# Editing a minibinder against an antibiotic biosynthesis monooxygenase

The target is an antibiotic biosynthesis monooxygenase from Chloroflexota.

Target sequence: MLDRHVRVVARIIAQPDAIDEVRSVLIDLIEPTRQESGCVAYEVLQADDRPAQFVVLEIWATRTDFQQHMESDHFNRAADRLAKVVAETPSILSYTDIS

Starting binder: SLSSAEKLKIFKIAVAVIVALENEEDPFTDADVELLEIILEKLQEMLEEAEADPGPNNNSMFIKVLISRVRRLLRRYQQ

This is the structural model for those sequences.
């Protein structure tokens, strides 16, 4: 019946000498992403004990909205900046809320 | 199968080439096209692996975005 919002978890691991750059890229992405009409929630987290590890928690109204986000200029410019400074290829996974 | 280090190198090279050619105003050379085709082949290999063995570090959606950008560049050359 009524489907739930699309929930997304992205994991980004900075190179040890580029933690501040990765943080800056992810912070810059927040406002343009939250302005997308399909963005229900967008939160950027940094691990307390592992400062190179970042997680982005996202909620999109529809799968089409999430797909449009990944095609946006601000997403692709952020991805281009991250490529220079990540220690691992970023992971982007979608989840279904089962609660 | 590709190691994590190999995947990271492919990712970084692909982005660097894609960005450079997206910003290029001159017509693409045959060498540019050959490079794009090599990158496309590598990205397709990465995508096949990601789709065959889904796990917590799966990045198939991101790889598809990169492939789409490469294909768009190749279409510019074919004009």
């Amino acid at each position: 019946m009524l489907d739930r919002h699309v929930r997304v978890v992205a994991r980004i691991i900075a190179q040890p000498d580029a933690i501040d750059e990765v943080r800056s890229v992810l912070i810059d992405l927040i406002e343009p992403t939250r302005q997308e009409s399909g963005c229900v929630a967008y939160e950027v987290l940094q691990a307390d004990d592992r400062p190179a590890q970042f997680v982005v928690l996202e909620i999109w109204a529809t799968r089409t909205d999430f797909q449009q986000h990944m095609e946006s200029d601000h997403f692709n410019r952020a991805a281009d900046r991250l490529a220079k400074v990540v220690a691992e290829t970023p992971s982007i996974l979608s989840y279904t809320d089962i609660s | 199968s590709l190691s994590s280090a190999e995947k990271l190198k492919i990712f970084k090279i692909a982005v660097a080439v894609i960005v450079a050619l997206e910003n290029e105003e001159d017509p693409f050379t045959d060498a540019d096209v050959e490079l794009l085709e090599i990158i496309l082949e590598k990205l397709q290999e990465m995508l096949e692996e990601a789709e065959a063995d889904p796990g917590p570090n799966n990045n198939s959606m991101f790889i598809k975005v990169l492939i789409s950008r490469v294909r768009r560049l190749l279409r510019r050359y074919q004009q």

All structures here are computed, and every effect on binding is a judgment drawn from a modelled interface rather than a measurement.

## Helix 1 and its surroundings

Step 1 makes K7E, F11M, K12R and V65I in the starting binder, our initial incumbent. K7 grazes target T89, F11 rests against target A83 and P90, K12 hydrogen-bonds to the backbone of target A83 and V86, and V65 brushes target M70 and N76. Predicted binding is essentially unchanged, so the incumbent stays. E7 remains peripheral, R12 keeps the backbone bonds, M11 trades P90 for T89, and I65 settles against target M70 and F75, while binder F62 loses F75. Gains and losses may simply cancel.

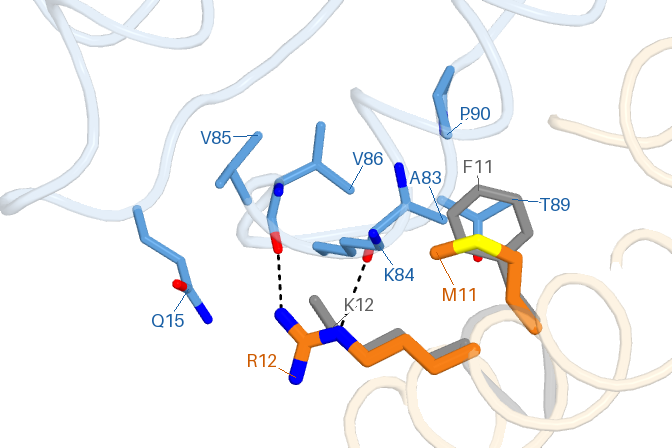
K12R and F11M near target A83, V86, T89 and P90, with old side chains in gray, new ones in orange and target residues in blue. These views use one predicted model apiece and draw its polar contacts as dashes; a bond that most other predictions lack is treated as absent in the text.

Step 2 tries V15T, where the valine lies against target D80 and A83. The edit is predicted to be neutral and is not kept. Threonine touches the same residues, and hydrogen bonds appearing elsewhere bring no net gain. Its size is close to valine's, which probably explains why the hydroxyl is tolerated.

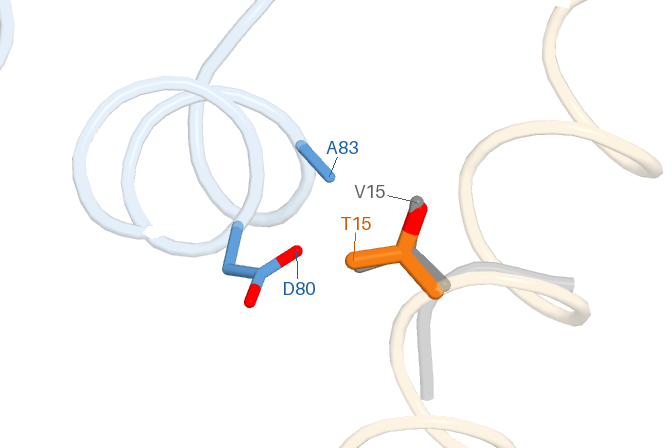
V15T beside target D80 and A83.

Step 3 combines S4K, E41S, P54T and M61E. Of the old residues, only M61, on helix 3, has steady contacts, with target F66 and M70. Predicted affinity is higher, and this design becomes the incumbent. E61 keeps M70 but leaves F66, K4 just reaches target E88, and S41 and T54 stay out of contact. Binder N57 also gains hydrogen bonds to target S94. Better loop placement or a lysine near an acidic residue could help, but no single edit can take the credit.

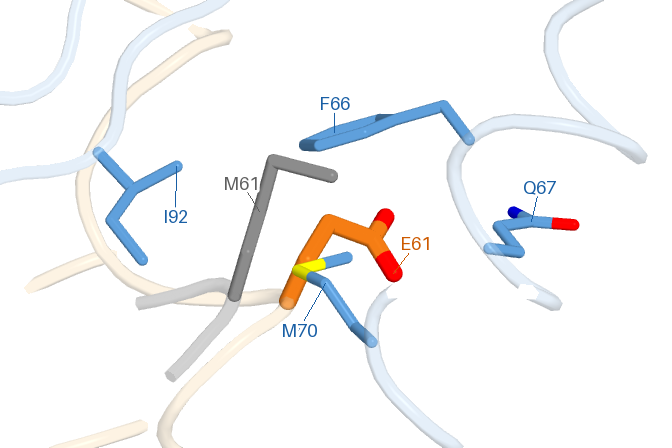
M61E with target F66, Q67, M70 and I92.

Step 4 is L8I alone, at a leucine nestled against target A87 and E88. The predicted effect is strongly negative, and L8 stays. Isoleucine touches the same residues, yet binder N59 loses its hydrogen bonds to the backbone of target P90 and I92. Branching closer to the main chain may change how helix 1 seats and shift the rest of the binder with it.

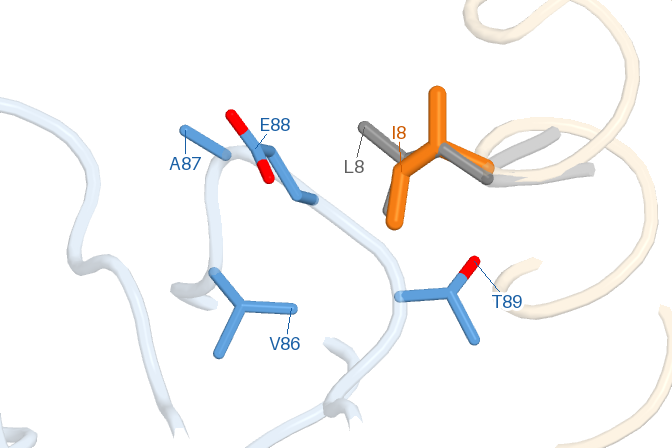
L8I beside target V86, A87, E88 and T89.

## Around target T89 and the neighboring helices

Step 5 pairs M46Y with F62M. M46, on helix 2, has no lasting target contact, while F62 sits against target F75, A79 and I92. Predicted binding is improved, and both edits carry forward. Y46 leans on target T89 and hydrogen-bonds to it, and M62 keeps F75 and A79 while trading I92 for T89 and P90. Binder N57 lets go of target S94, N58 gains a backbone hydrogen bond to target S91, and V65 meets target F75. Tyrosine's reach and methionine's flexibility could both contribute.

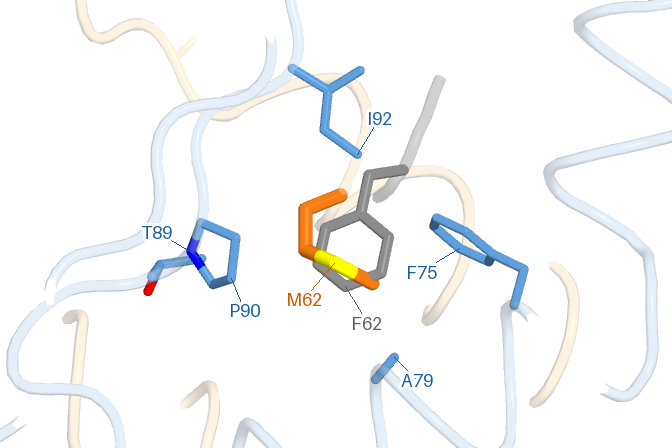
F62M among target F75, A79, T89, P90 and I92.

Step 6 brings K12H, Y46L, N57M and N59M. In the incumbent, K12 bonds to the target backbone at A83 and V86, Y46 bonds to target T89, N57 bonds to target R11, and N59 touches T89. Together the edits are predicted to be highly deleterious, and they are discarded. The binder cannot be placed reliably, so there are no new contacts to read. Changing several hydrogen-bonding side chains at once is a plausible cause.

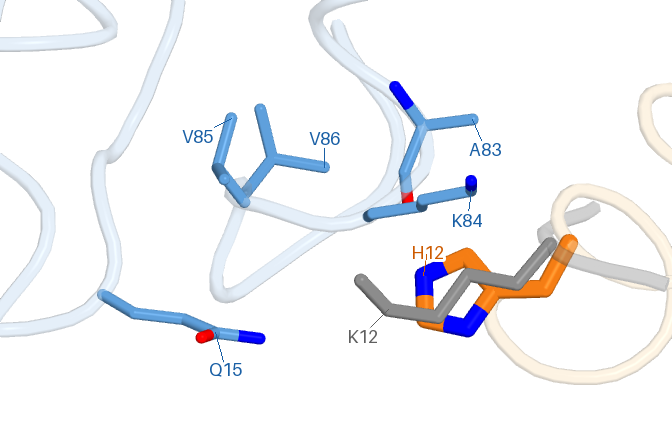
K12H near target Q15, A83, K84, V85 and V86.

Step 7 makes F11I, K12M, E22D and E61D. F11 covers target A83, T89 and P90, K12 holds its backbone bonds, E22 forms a salt bridge with target R77, and E61 lies against target I92. Predicted affinity is far lower, with no trustworthy binding geometry, and the incumbent stands. Methionine cannot donate lysine's hydrogen bonds, isoleucine offers less surface than phenylalanine, and the aspartates have shorter reach. Any of these could be responsible.

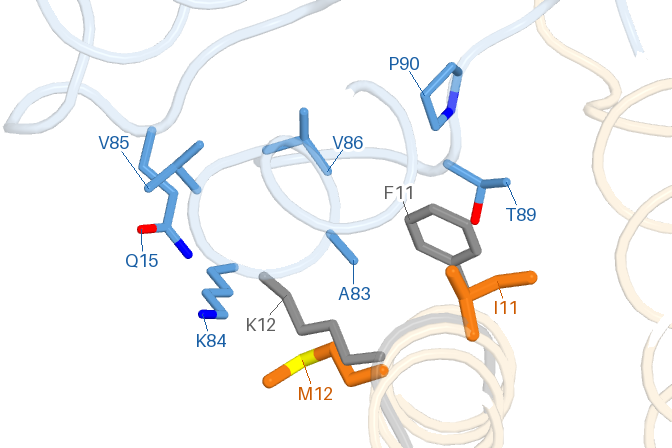
K12M and F11I, laid onto the incumbent's pose, near target A83, V86, T89 and P90.

Step 8 changes only N59S, in the loop before helix 3, where the asparagine rests against target T89. The predicted effect is positive, making this the new incumbent. S59 keeps that contact and hydrogen-bonds to the backbone of target T89 and P90. Next door, binder N58 pairs backbone to backbone with target I92 and N57 touches target S91, while E61 regains target M70. The shorter polar side chain probably lets the loop lie snugly along the target strand.

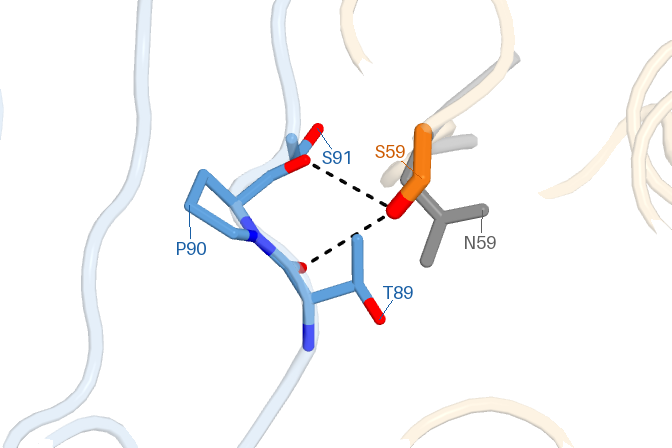
N59S beside target T89, P90 and S91.

## Polar contacts on helices 1 and 3

Step 9 tries Y46L, P56L, E61M and R69S. Y46 bonds to target T89, P56 skims target L93 and Y95, and E61 touches target M70 and I92. R69 hydrogen-bonds to target N76 and forms a salt bridge with target D80, despite the nearby positive charge of target R77. Predicted binding is sharply reduced, and nothing is kept. The modelled complex is too uncertain to interpret. Losing the polar links of Y46 and R69 is a reasonable suspect, though neither loss is tested alone.

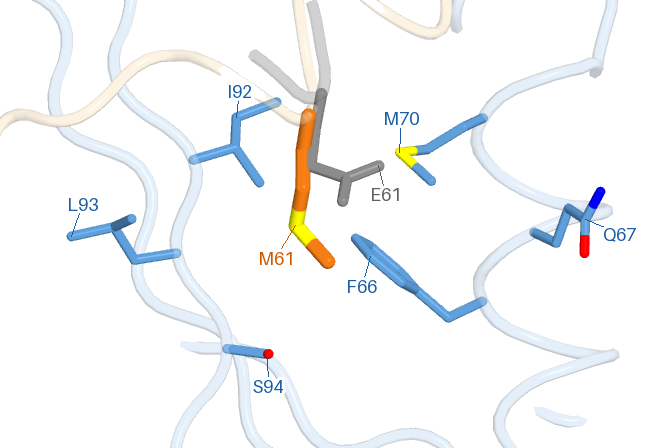
E61M with target F66, M70, I92 and S94.

Step 10 combines K12E and R69Q, replacing the lysine bonded to the target's A83 and V86 backbone and the arginine paired with target N76 and D80. This pair is predicted to be very deleterious and is dropped. Again no dependable pose emerges. Glutamate cannot donate hydrogen bonds to backbone carbonyls, and glutamine cannot form a salt bridge with D80, so either edit or both may be at fault.

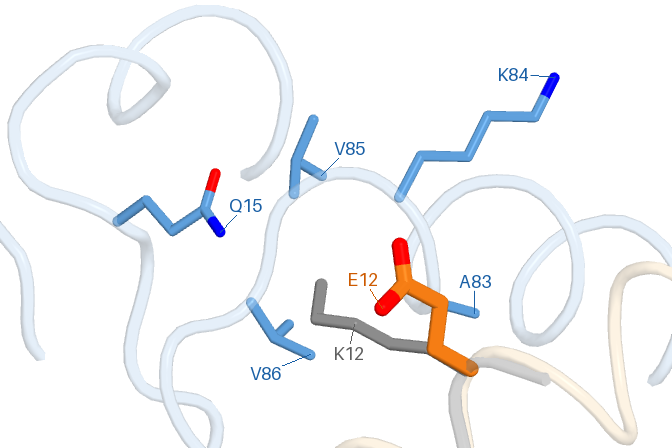
K12E, laid onto the incumbent's pose, near target Q15, A83, K84, V85 and V86.

Step 11 is K12Q by itself, at the same lysine that bonds to target A83 and V86. Predicted affinity is about the same, so K12 stays. Glutamine keeps the A83 backbone bond and gives up V86. Positive charge thus looks dispensable here. A long, flexible hydrogen-bond donor may be enough, which fits the tolerated arginine and the poorly predicted designs carrying histidine, methionine or glutamate, though those all include other edits.

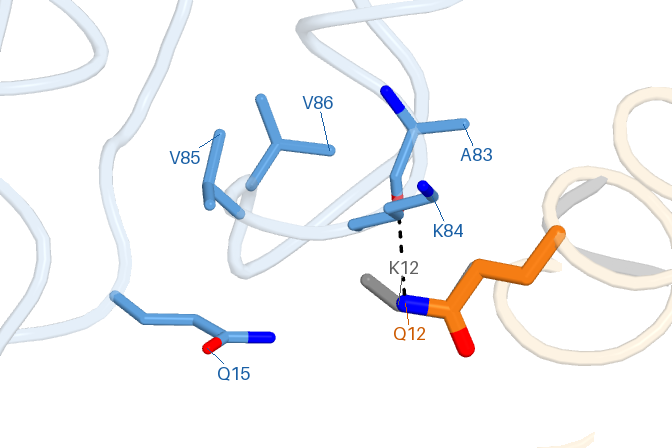
K12Q near target Q15, A83, K84, V85 and V86.

Step 12 makes K12Q together with S68R. K12 has its usual backbone bonds, and S68 has no steady target partner. Predicted binding is unchanged, and neither edit is adopted. Q12 again bonds to target A83, while R68 forms a salt bridge with target E71. Since K12Q alone is also neutral, the bridge seems to add little, perhaps because water competes well for charges at the rim of an interface.

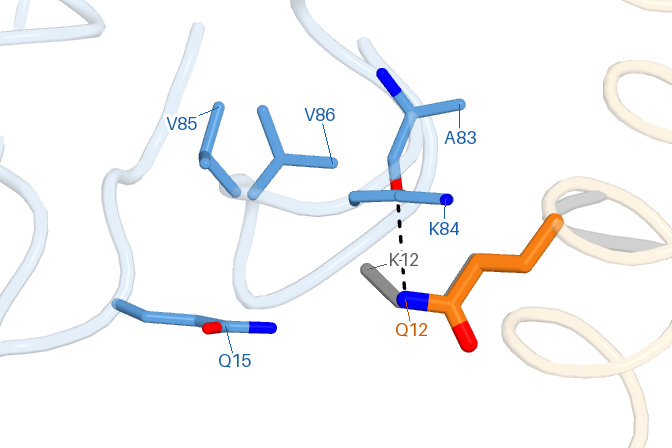
K12Q with target A83, K84, V85 and V86.

## The periphery and the nonpolar contacts

Step 13 tries Q78R near the binder's C-terminus, where the glutamine makes no regular contact with the target. The predicted effect is negligible, and the incumbent is retained. Arginine finds no partner either, presumably because the position is too far from the interface.

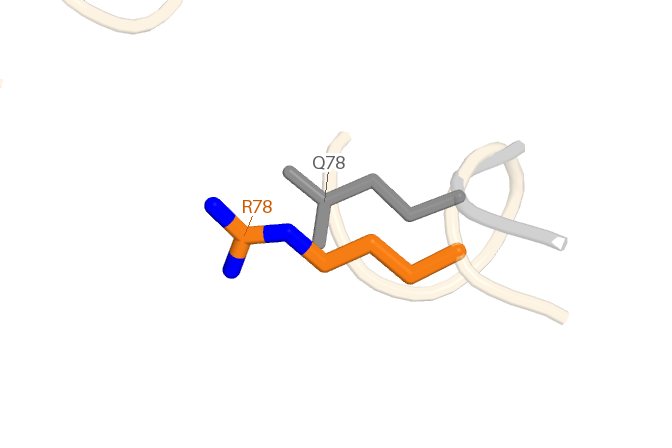
Q78R, with no target residue close enough to be drawn.

Step 14 bundles F11L, E61Q, I63V and V65L. On the target, F11 spans A83, V86, T89 and P90, E61 touches M70 and I92, I63 grazes T89, and V65 meets M70 and F75. Predicted affinity is much lower, so the set is rejected. Q61 and L65 keep their partners, but L11 loses V86 and P90, and V63 falls out of contact. Binder K12 also loses its V86 bond, and E22 its salt bridge with target R77. A smaller residue 11 may seat helix 1 less well, but methionine is tolerated there in step 1, and the other edits cannot be excluded.

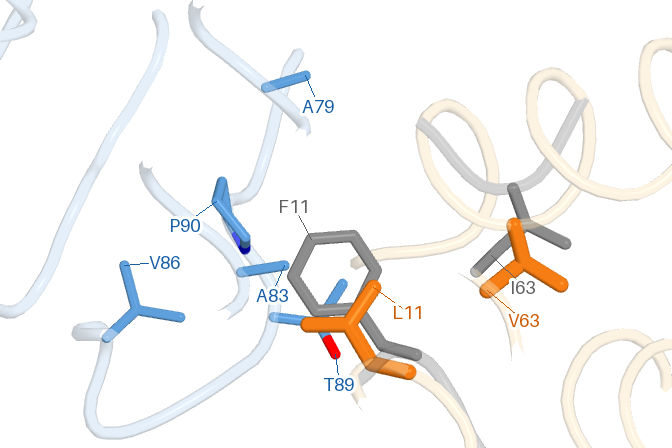
F11L and I63V near target A79, A83, V86, T89 and P90.

Step 15 makes V33G and N57A. V33, on helix 2, is not in steady contact, while N57 lies against target R11 and S91. The pair is predicted to be neutral and is not carried forward. G33 stays clear of the target, and A57 only brushes target S91 and L93. The N57 side chain therefore appears to contribute little in this incumbent.

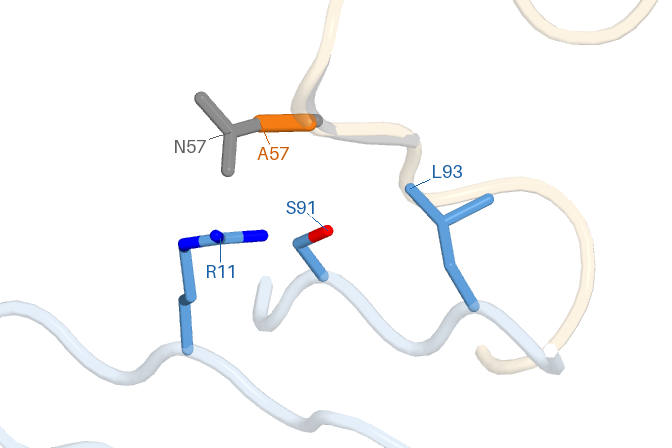
N57A beside target R11, S91 and L93.

Step 16 tries L8W, at the leucine against target A87 and E88. Predicted binding is greatly reduced, and leucine stays. W8 keeps those contacts and adds a hydrogen bond to the backbone of target V86, but binder K12 loses its bonds to A83 and V86, and N57 leaves target R11. The bulky ring probably displaces helix 1. Taken with L8I, this suggests that leucine's particular shape matters more than hydrophobicity alone.

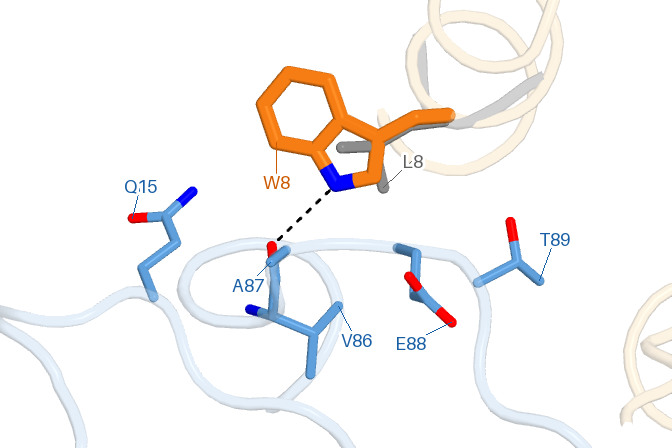
L8W with target Q15, V86, A87, E88 and T89.

Step 17 is M62F, restoring the starting residue where methionine now touches target F75, A79 and P90. The predicted effect is negative, so M62 remains. Phenylalanine keeps A79 and P90 but swaps F75 for I92, and binder E61 loses target M70. A flexible chain seems to fit here better than a rigid ring. This supports a role for F62M in step 5, while leaving the share of M46Y unknown.

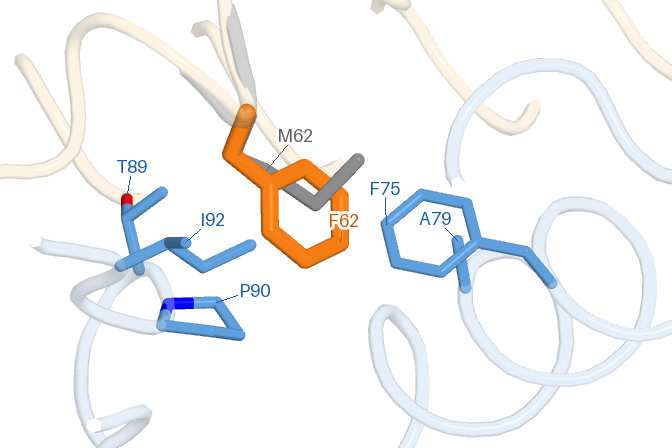
M62F among target F75, A79, T89, P90 and I92.

## The interface as a whole

The best design is the incumbent from step 8, carrying S4K, E41S, M46Y, P54T, N59S, M61E and F62M. Its predicted binding is far better than the starting binder's, and its interface is modelled with confidence.

Final binder: SLSKAEKLKIFKIAVAVIVALENEEDPFTDADVELLEIILSKLQEYLEEAEADTGPNNSSEMIKVLISRVRRLLRRYQQ

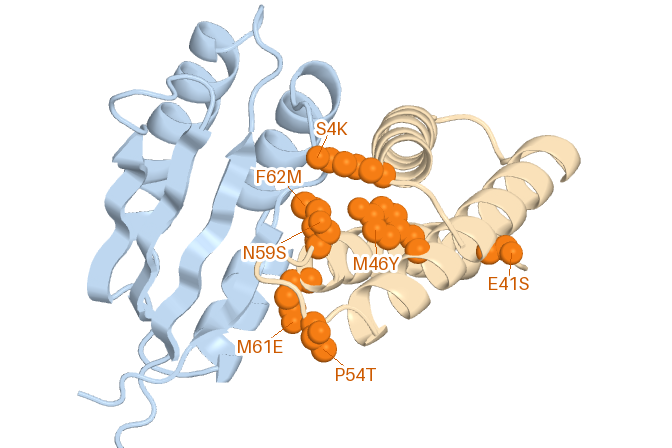
The whole final complex, with the target in pale blue, the binder in pale orange and side chains that differ from the start as orange spheres.

On helix 1, the predictions favor leucine at binder position 8 against target A87 and E88, and a long hydrogen-bond donor at 12 facing the target backbone at A83. Position 11 does well with phenylalanine over target A83, V86, T89 and P90, while 15 accepts valine or threonine.

Around target T89 to I92, they favor a small polar serine at binder position 59, with the N58 backbone paired to the target strand. Flexible methionine is preferred at 62, against target F75, A79 and P90. Binder Y46 at target T89 and binder R69 at target N76 and D80 look worth preserving, though that evidence comes only from combined edits.

The predictions argue against isoleucine or tryptophan at binder position 8, phenylalanine at 62, and removing several polar anchors together. New arginines at 68 or 78 bring no predicted gain, and an extra hydrogen bond or salt bridge is little reason to keep an edit if the main contacts suffer.